Q: The target is UPF0102 protein mma_0204 from Janthinobacterium sp.: MRLPAFLRPRTAKQLAGQAGEDQALIYLQQQGLQLLERNFRCKGGEIDLLMQDGKALVFVEVRMRSEKKFGGAAASIGTAKQKRLIIAAQIYLQRYSMPPPCRFDVIAFDDKEMTWLKNAIEA

The starting design is a 91-residue minibinder: METEEERERRRYRVRMFRRFFRFVVKGYDKFSPDDEELLLRLYRKNMRRLLRNPEAREEFVAPLSEREREVFERQLEIFKEKGLAEPDDDD

Here is the predicted structure of the unmutated complex.
């Protein structure tokens, strides 16, 4: 559940994006995941939420659906964001001499529903 | 001679790198040449491990699809062309 954008003091676009990410974080923490870092950015990449699930490192993309039908700009934006996520994940992993188990999850918002897609960027 | 523990660590590293490589393949058509070179530099150590150990390379390649193998071979050629296979200063 999310608050209507008009009830927040910031711009609707800024608050809608932050609200979705905040909701995803709270949900994942309620599921037992620990936050390691938010909004990790580097050259060529970014990660919305970086979480720990037991021994596993979880790279989370928060995705807002703009339409129910695919094939438009939303699909194109998703693939560009996927590339940035892959680059950022590899940069983050450089800090480990022995790489932890890792996965890529998606939190997708469709109007009033939030869906957690575990391992959604499959190998 | 490789101990059992060393072999398990090597197989684990190969498995983790292969999983990451598969993500790269899924987005491969979106990488510019500059993005691809950056990525190859980022996983340089993993690529060099595969080049220096034929058993590790076979373990890496065996589960790959035909498309994934094509990308790997292309990236390996670029890796060598860019001089990334050579030892770097921290060795």
């Amino acid at each position: 559940m999310r608050l209507p954008a008009f009830l927040r003091p910031r711009t609707a676009k800024q608050l809608a994006g932050q609200a979705g990410e905040d909701q995803a974080l709270i949900y994942l923490q309620q599921q037992g995941l620990q936050l390691l870092e938010r909004n990790f950015r580097c050259k060529g990449g970014e990660i919305d939420l970086l979480m720990q699930d037991g021994k596993a490192l979880v790279f989370v993309e928060v995705r807002m659906r703009s339409e129910k039908k695919f094939g438009g700009a939303a699909a194109s934006i998703g693939t560009a964001k996927q590339k940035r996520l892959i680059i950022a994940a590899q940069i983050y992993l450089q800090r480990y001499s022995m790489p932890p188990p890792c996965r890529f999850d998606v939190i997708a918002f469709d109007d009033k529903e939030m869906t957690w897609l575990k391992n959604a960027i499959e190998a | 001679m490789e101990t059992e523990e060393e072999r398990e660590r090597r197989r684990y590293r190969v498995r983790m790198f292969r999983r990451f490589f598969r993500f790269v393949v899924k987005g491969y058509d979106k990488f510019s040449p500059d993005d691809e070179e950056l990525l190859l530099r980022l996983y340089r150590k993993n690529m060099r491990r595969l080049l220096r150990n034929p058993e590790a390379r076979e373990e890496f390649v065996a589960p790959l699809s035909e498309r994934e193998r094509e990308v790997f071979e292309r990236q390996l050629e670029i890796f060598k062309e860019k001089g990334l296979a050579e030892p770097d200063d921290d060795d």

How does it sit on the target?

A: All structures and binding outcomes here are computed estimates, with nothing measured. Binder helix 1 runs from target S97, M98 and P99, past I86 and F104, to T79, also touching the target's tail, I121 to A123. On binder helix 2, D35 forms a salt bridge with target K83, while L39 and L42 rest against target Q90.

Q: What does R19→Y do?

A: Binder R19, on helix 1, only grazes target C102, N119 and A123. The mutation is predicted to improve binding, and this design becomes the parent, the base for further mutations. In a shifted pose, the tyrosine meets target I86, F104 and I121 to A123, hydrogen bonding to the I121 backbone. Its ring probably suits this largely nonpolar patch better than a charge.

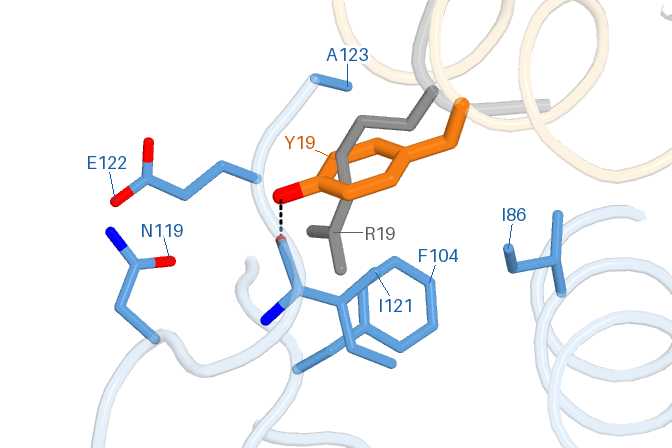
R19→Y, with the old side chain gray, the new one orange, and target residues including I86, F104 and I121 blue. Dashes in these pictures mark polar contacts in a single prediction; the discussion ignores those that don't recur across predictions.

Q: And F23→L, a turn along?

A: Binder F23 lies against target I86 and I121. Predicted binding is sharply reduced, so the parent stays. No reliable pose emerges, though this parent may depend on the ring's bulk to stay seated.

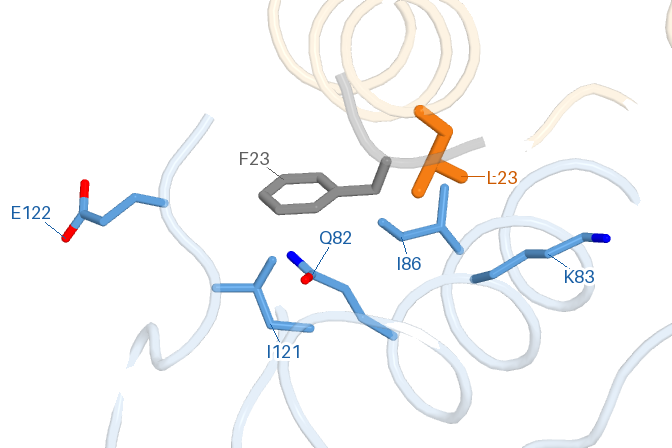
F23→L beside target I86, I121 and E122.

Q: What about V24→S?

A: Binder V24, on helix 1, contacts target K83, I86 and I87. Serine is predicted to be very damaging. The binder cannot be placed with confidence, but a small hydroxyl group is plausibly a poor partner for the isoleucines.

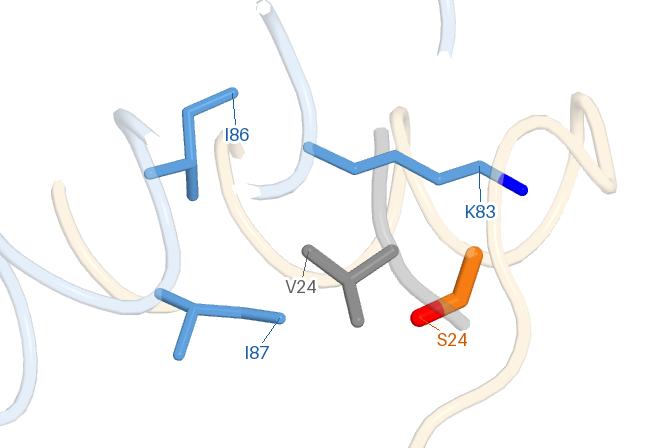
V24→S near target K83, I86 and I87.

Q: How does V24→M/Y28→D fare?

A: Binder V24 covers that same patch, and Y28 brushes target K83. The pair is predicted to destabilize the complex greatly, leaving its geometry uncertain. Methionine might crowd the site, or aspartate might weaken the helix; their effects cannot be separated.

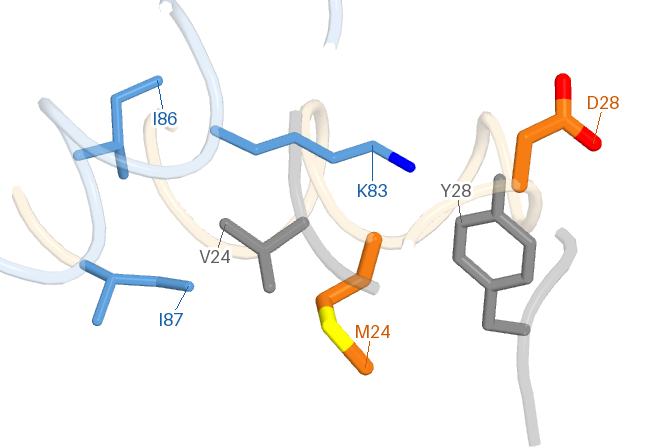
V24→M/Y28→D with target K83, I86 and I87.

Q: What happens with D34→N, on helix 2?

A: Binder D34 has only marginal contact with target K43. Predicted binding is essentially unchanged, and the parent is kept. Asparagine finds no lasting partner, while binder E36 gains a salt bridge to target K43, so the charge at 34 seems dispensable.

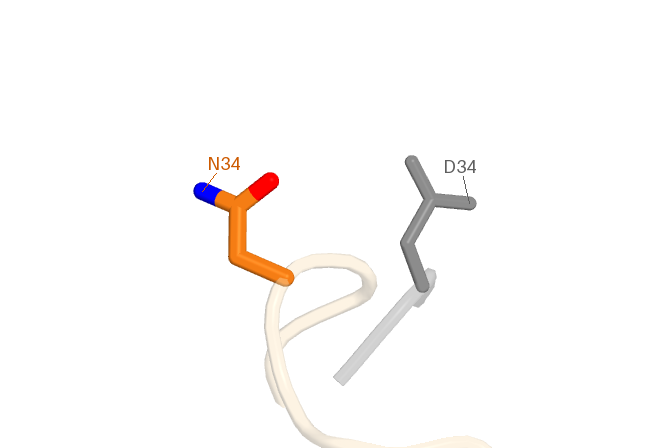
D34→N, with no target residue near enough to show.

Q: And R18→S/R22→Y?

A: Both arginines, on binder helix 1, touch target A123, and R18 hydrogen bonds to its backbone. Replacing them is predicted to impair binding severely. There is no dependable pose to inspect. A lost hold on the target's tail is a possible cause, though neither mutation can be blamed alone.

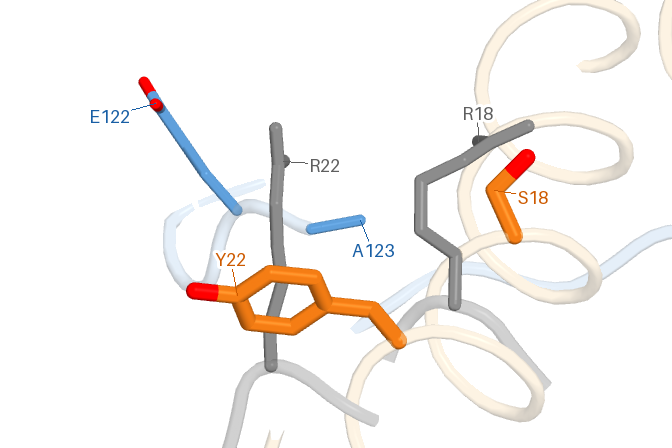
R18→S/R22→Y next to target E122 and A123.

Q: What does F20→R change?

A: Binder F20, on helix 1, leans on target Q90. Arginine is predicted to be tolerated, with no clear gain, and is not carried forward. The binder takes a different pose, with R20 hydrogen bonding to target Q90 and lying against L93. These contacts may compensate for the missing ring.

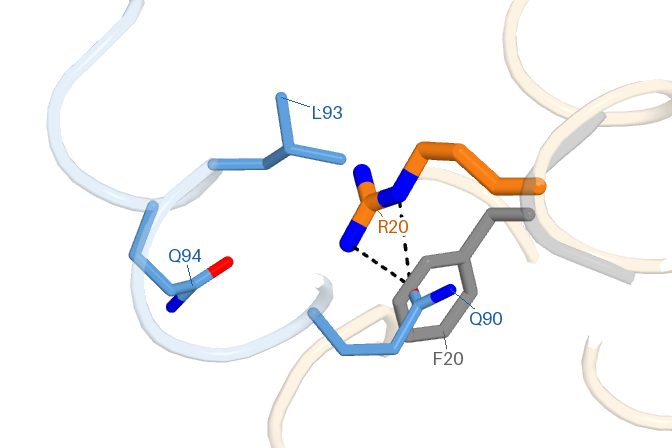
F20→R among target Q90, L93 and Q94.

Q: How about R13→V?

A: In the parent, R13 of helix 1 touches target P99. Predicted binding is reduced, and no trustworthy pose is available to explain it. Valine's shorter reach or its lower preference for helices could contribute.

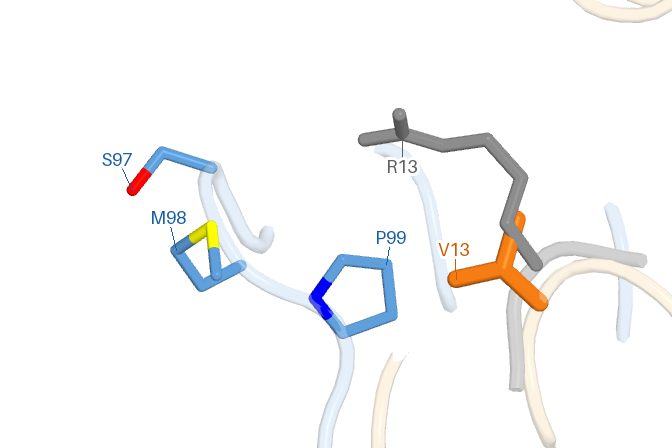
R13→V by target S97, M98 and P99.

Q: And L38→W?

A: Binder L38, on helix 2, sits against target I91. The mutation is predicted to impair binding. Tryptophan reaches target I87 as well as I91, but binder L42 loses target Q94, suggesting that the large ring gains contact at a neighbor's expense.

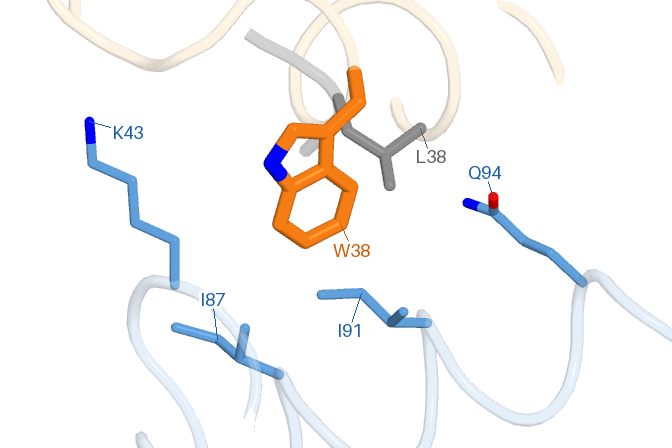
L38→W with target K43, I87, I91 and Q94.

Q: What comes of Y12→V/K30→A?

A: On binder helix 1, Y12 touches target P101, while K30 has no persistent partner in this parent. The pair is predicted to be highly advantageous and joins Y19 in the new parent. V12 settles against target P99 and P100, A30 makes no steady contact, and binder E36 gains a salt bridge to target K43. Compact valine may fit the proline loop better, but neither mutation can be credited alone.

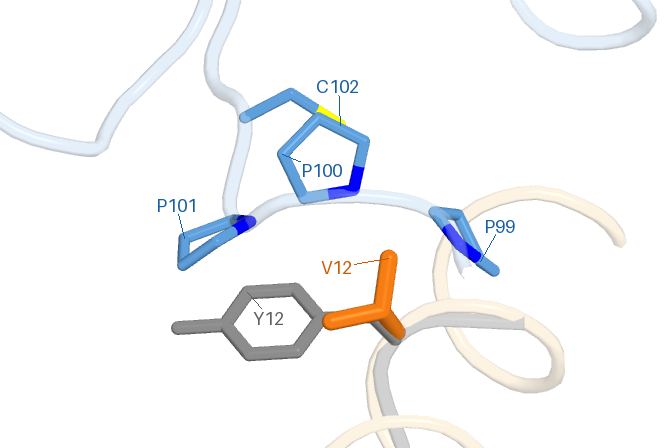
Y12→V beside target P99, P100, P101 and C102.

Q: What about Y43→N?

A: Binder Y43, on helix 2, has no consistent contact with the target. Asparagine is predicted to stabilize the complex and is carried forward. It hydrogen bonds to target Q90, and the pose shifts: binder V12 moves from the prolines to target M98, and binder M16 picks up target P99. The short amide seems well placed to pair with the glutamine.

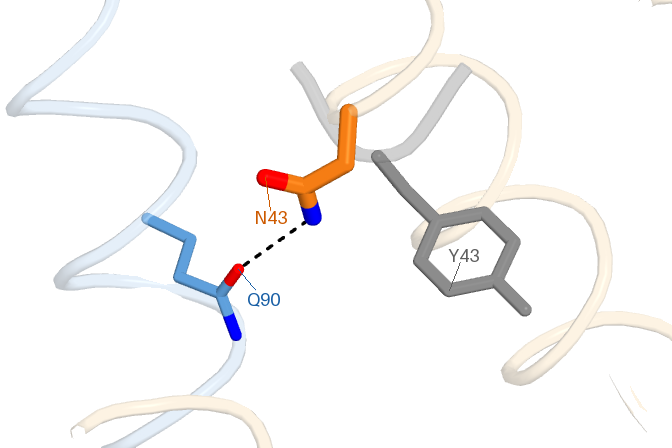
Y43→N and target Q90.

Q: How does A30→Q/L42→Y do?

A: Binder A30 now nestles against target T79 and K83, and binder L42 against target I91 and Q94. Predicted binding is greatly reduced. Q30 retains only T79, while Y42 keeps I91 and makes a backbone hydrogen bond to Q94. Elsewhere, binder K26 loses its bond to target E122, and binder D35 leaves target I87. Either larger side chain could be disturbing the fit.

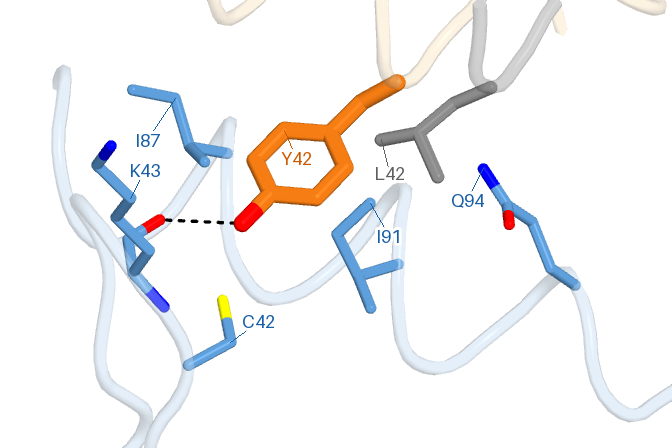
L42→Y near target K43, I87, I91 and Q94.

Q: And N43→V?

A: Binder N43 hydrogen bonds to target Q90. Valine is predicted to be damaging. Like the earlier tyrosine, it makes no stable contact, and the pose shifts, returning binder V12 to target P99. This suggests that asparagine contributes through its hydrogen bond, beyond simply being smaller than tyrosine.

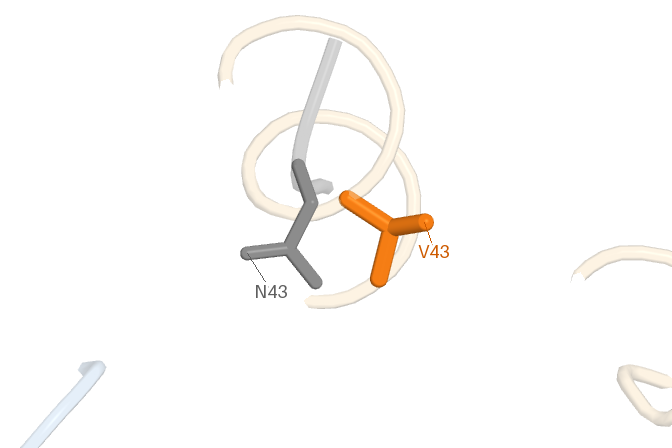
N43→V, with no target residue within drawing range.

Q: What does M16→Y do?

A: Binder M16, on helix 1, rests on target P99 and C102. The mutation is predicted to destabilize the complex. Tyrosine spans target P99 to P101 and hydrogen bonds to the P100 backbone, but gives up C102, while binder A30 loses target K83. Flexible methionine may let the whole helix sit better than a rigid ring does.

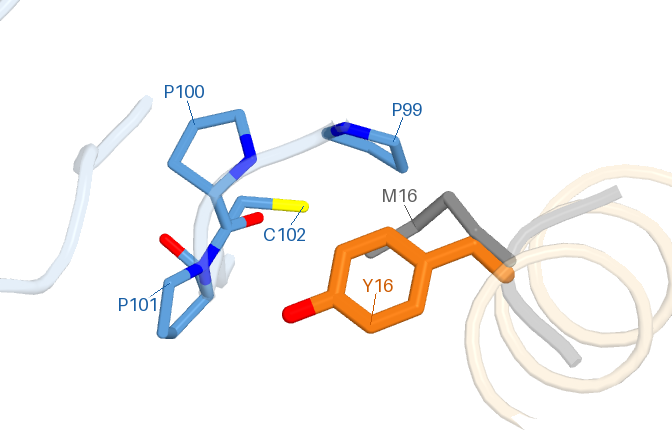
M16→Y against target P99, P100, P101 and C102.

Q: What happens with A30→M?

A: Binder A30 touches target T79 and K83 from the end of helix 1. Methionine is predicted to impair binding heavily, and no convincing pose results. The parent's arrangement probably leaves little room here, which would also fit the design containing Q30.

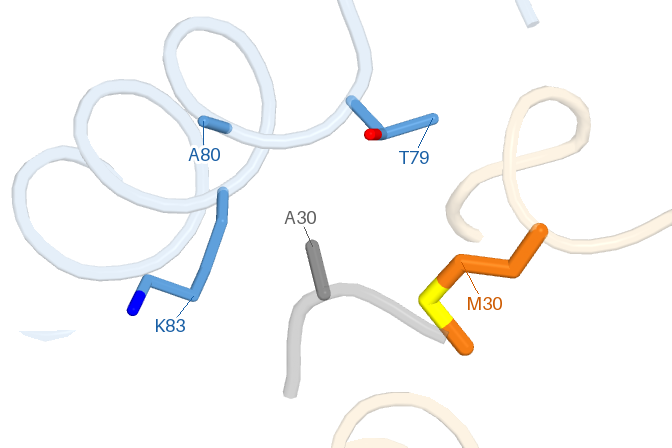
A30→M by target T79, A80 and K83.

Q: How about L38→Q?

A: In this parent, binder L38 only skims target I87 and I91. Glutamine is predicted to be tolerated, without enough benefit to replace the parent. It hydrogen bonds to the backbone of target K43, perhaps an even trade for weak nonpolar contact at the interface's edge.

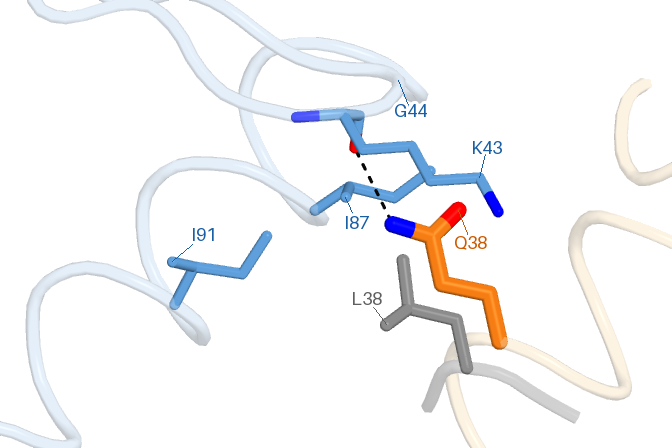
L38→Q with target K43, G44, I87 and I91.

Q: And F23→L on the present parent?

A: Binder F23 now contacts target I86, F104 and I121 to A123. This time predicted binding is improved, and leucine is kept. It retains all those partners except I86, and binder F20 gains target C102, although that contact also appears in designs that do not improve. The contacts do not fully explain the reversal. The intervening mutations at 12, 30 and 43 may have reseated the helix so that a smaller side chain fits.

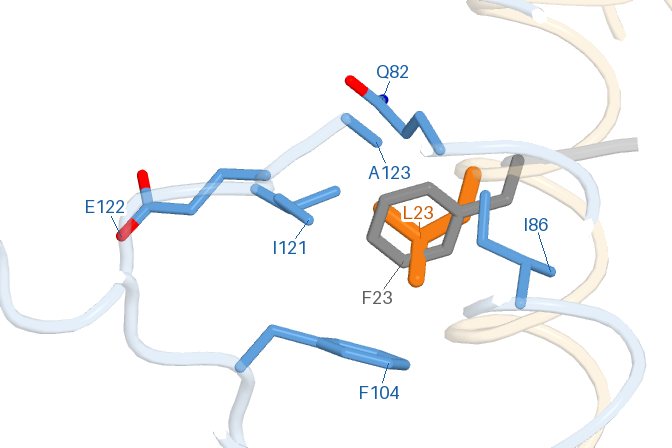
F23→L among target I86, F104, I121, E122 and A123.

Q: Which design comes out best overall?

A: The one carrying Y12→V/R19→Y/F23→L/K30→A/Y43→N, whose interface is confidently modelled and whose predicted binding is greatly improved over the start: METEEERERRRVRVRMFRYFFRLVVKGYDAFSPDDEELLLRLNRKNMRRLLRNPEAREEFVAPLSEREREVFERQLEIFKEKGLAEPDDDD

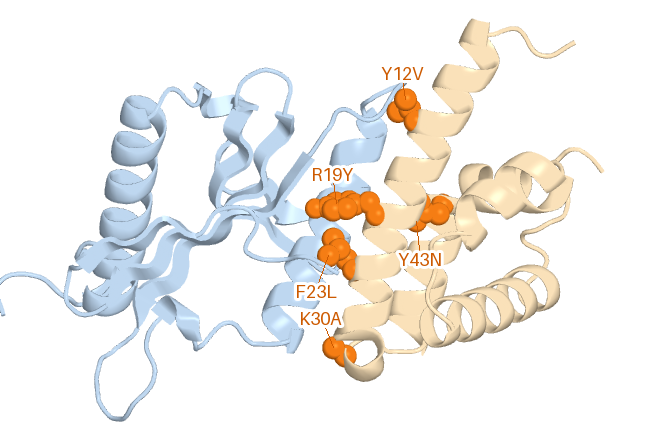
The final complex, with the target pale blue, the binder pale orange, and side chains that differ from the start as orange spheres.

Q: What does this target want from a binder?

A: The predictions favor a nonpolar face on binder helix 1. Y19, F20 and L23 gather around target F104, while compact V12 and flexible M16 meet target M98 and P99. Basic residues flank that face, with binder R13 and K26 hydrogen bonding to the target backbone at S97 and E122. On helix 2, the favored design sets L39 and L42 against target I87 and I91, acidic D35 against target K83, and a short amide at 43 against target Q90. Binder positions 34 and 38 tolerate amides.

The predictions argue against large rings at binder positions 16 and 38, a long side chain at 30 in the final pose, serine at 24, valine at 13 or 43, and replacing R18 and R22 together. They favor leucine at 23 only in the later background, so a mutation rejected in one parent can deserve another look once the pose has moved.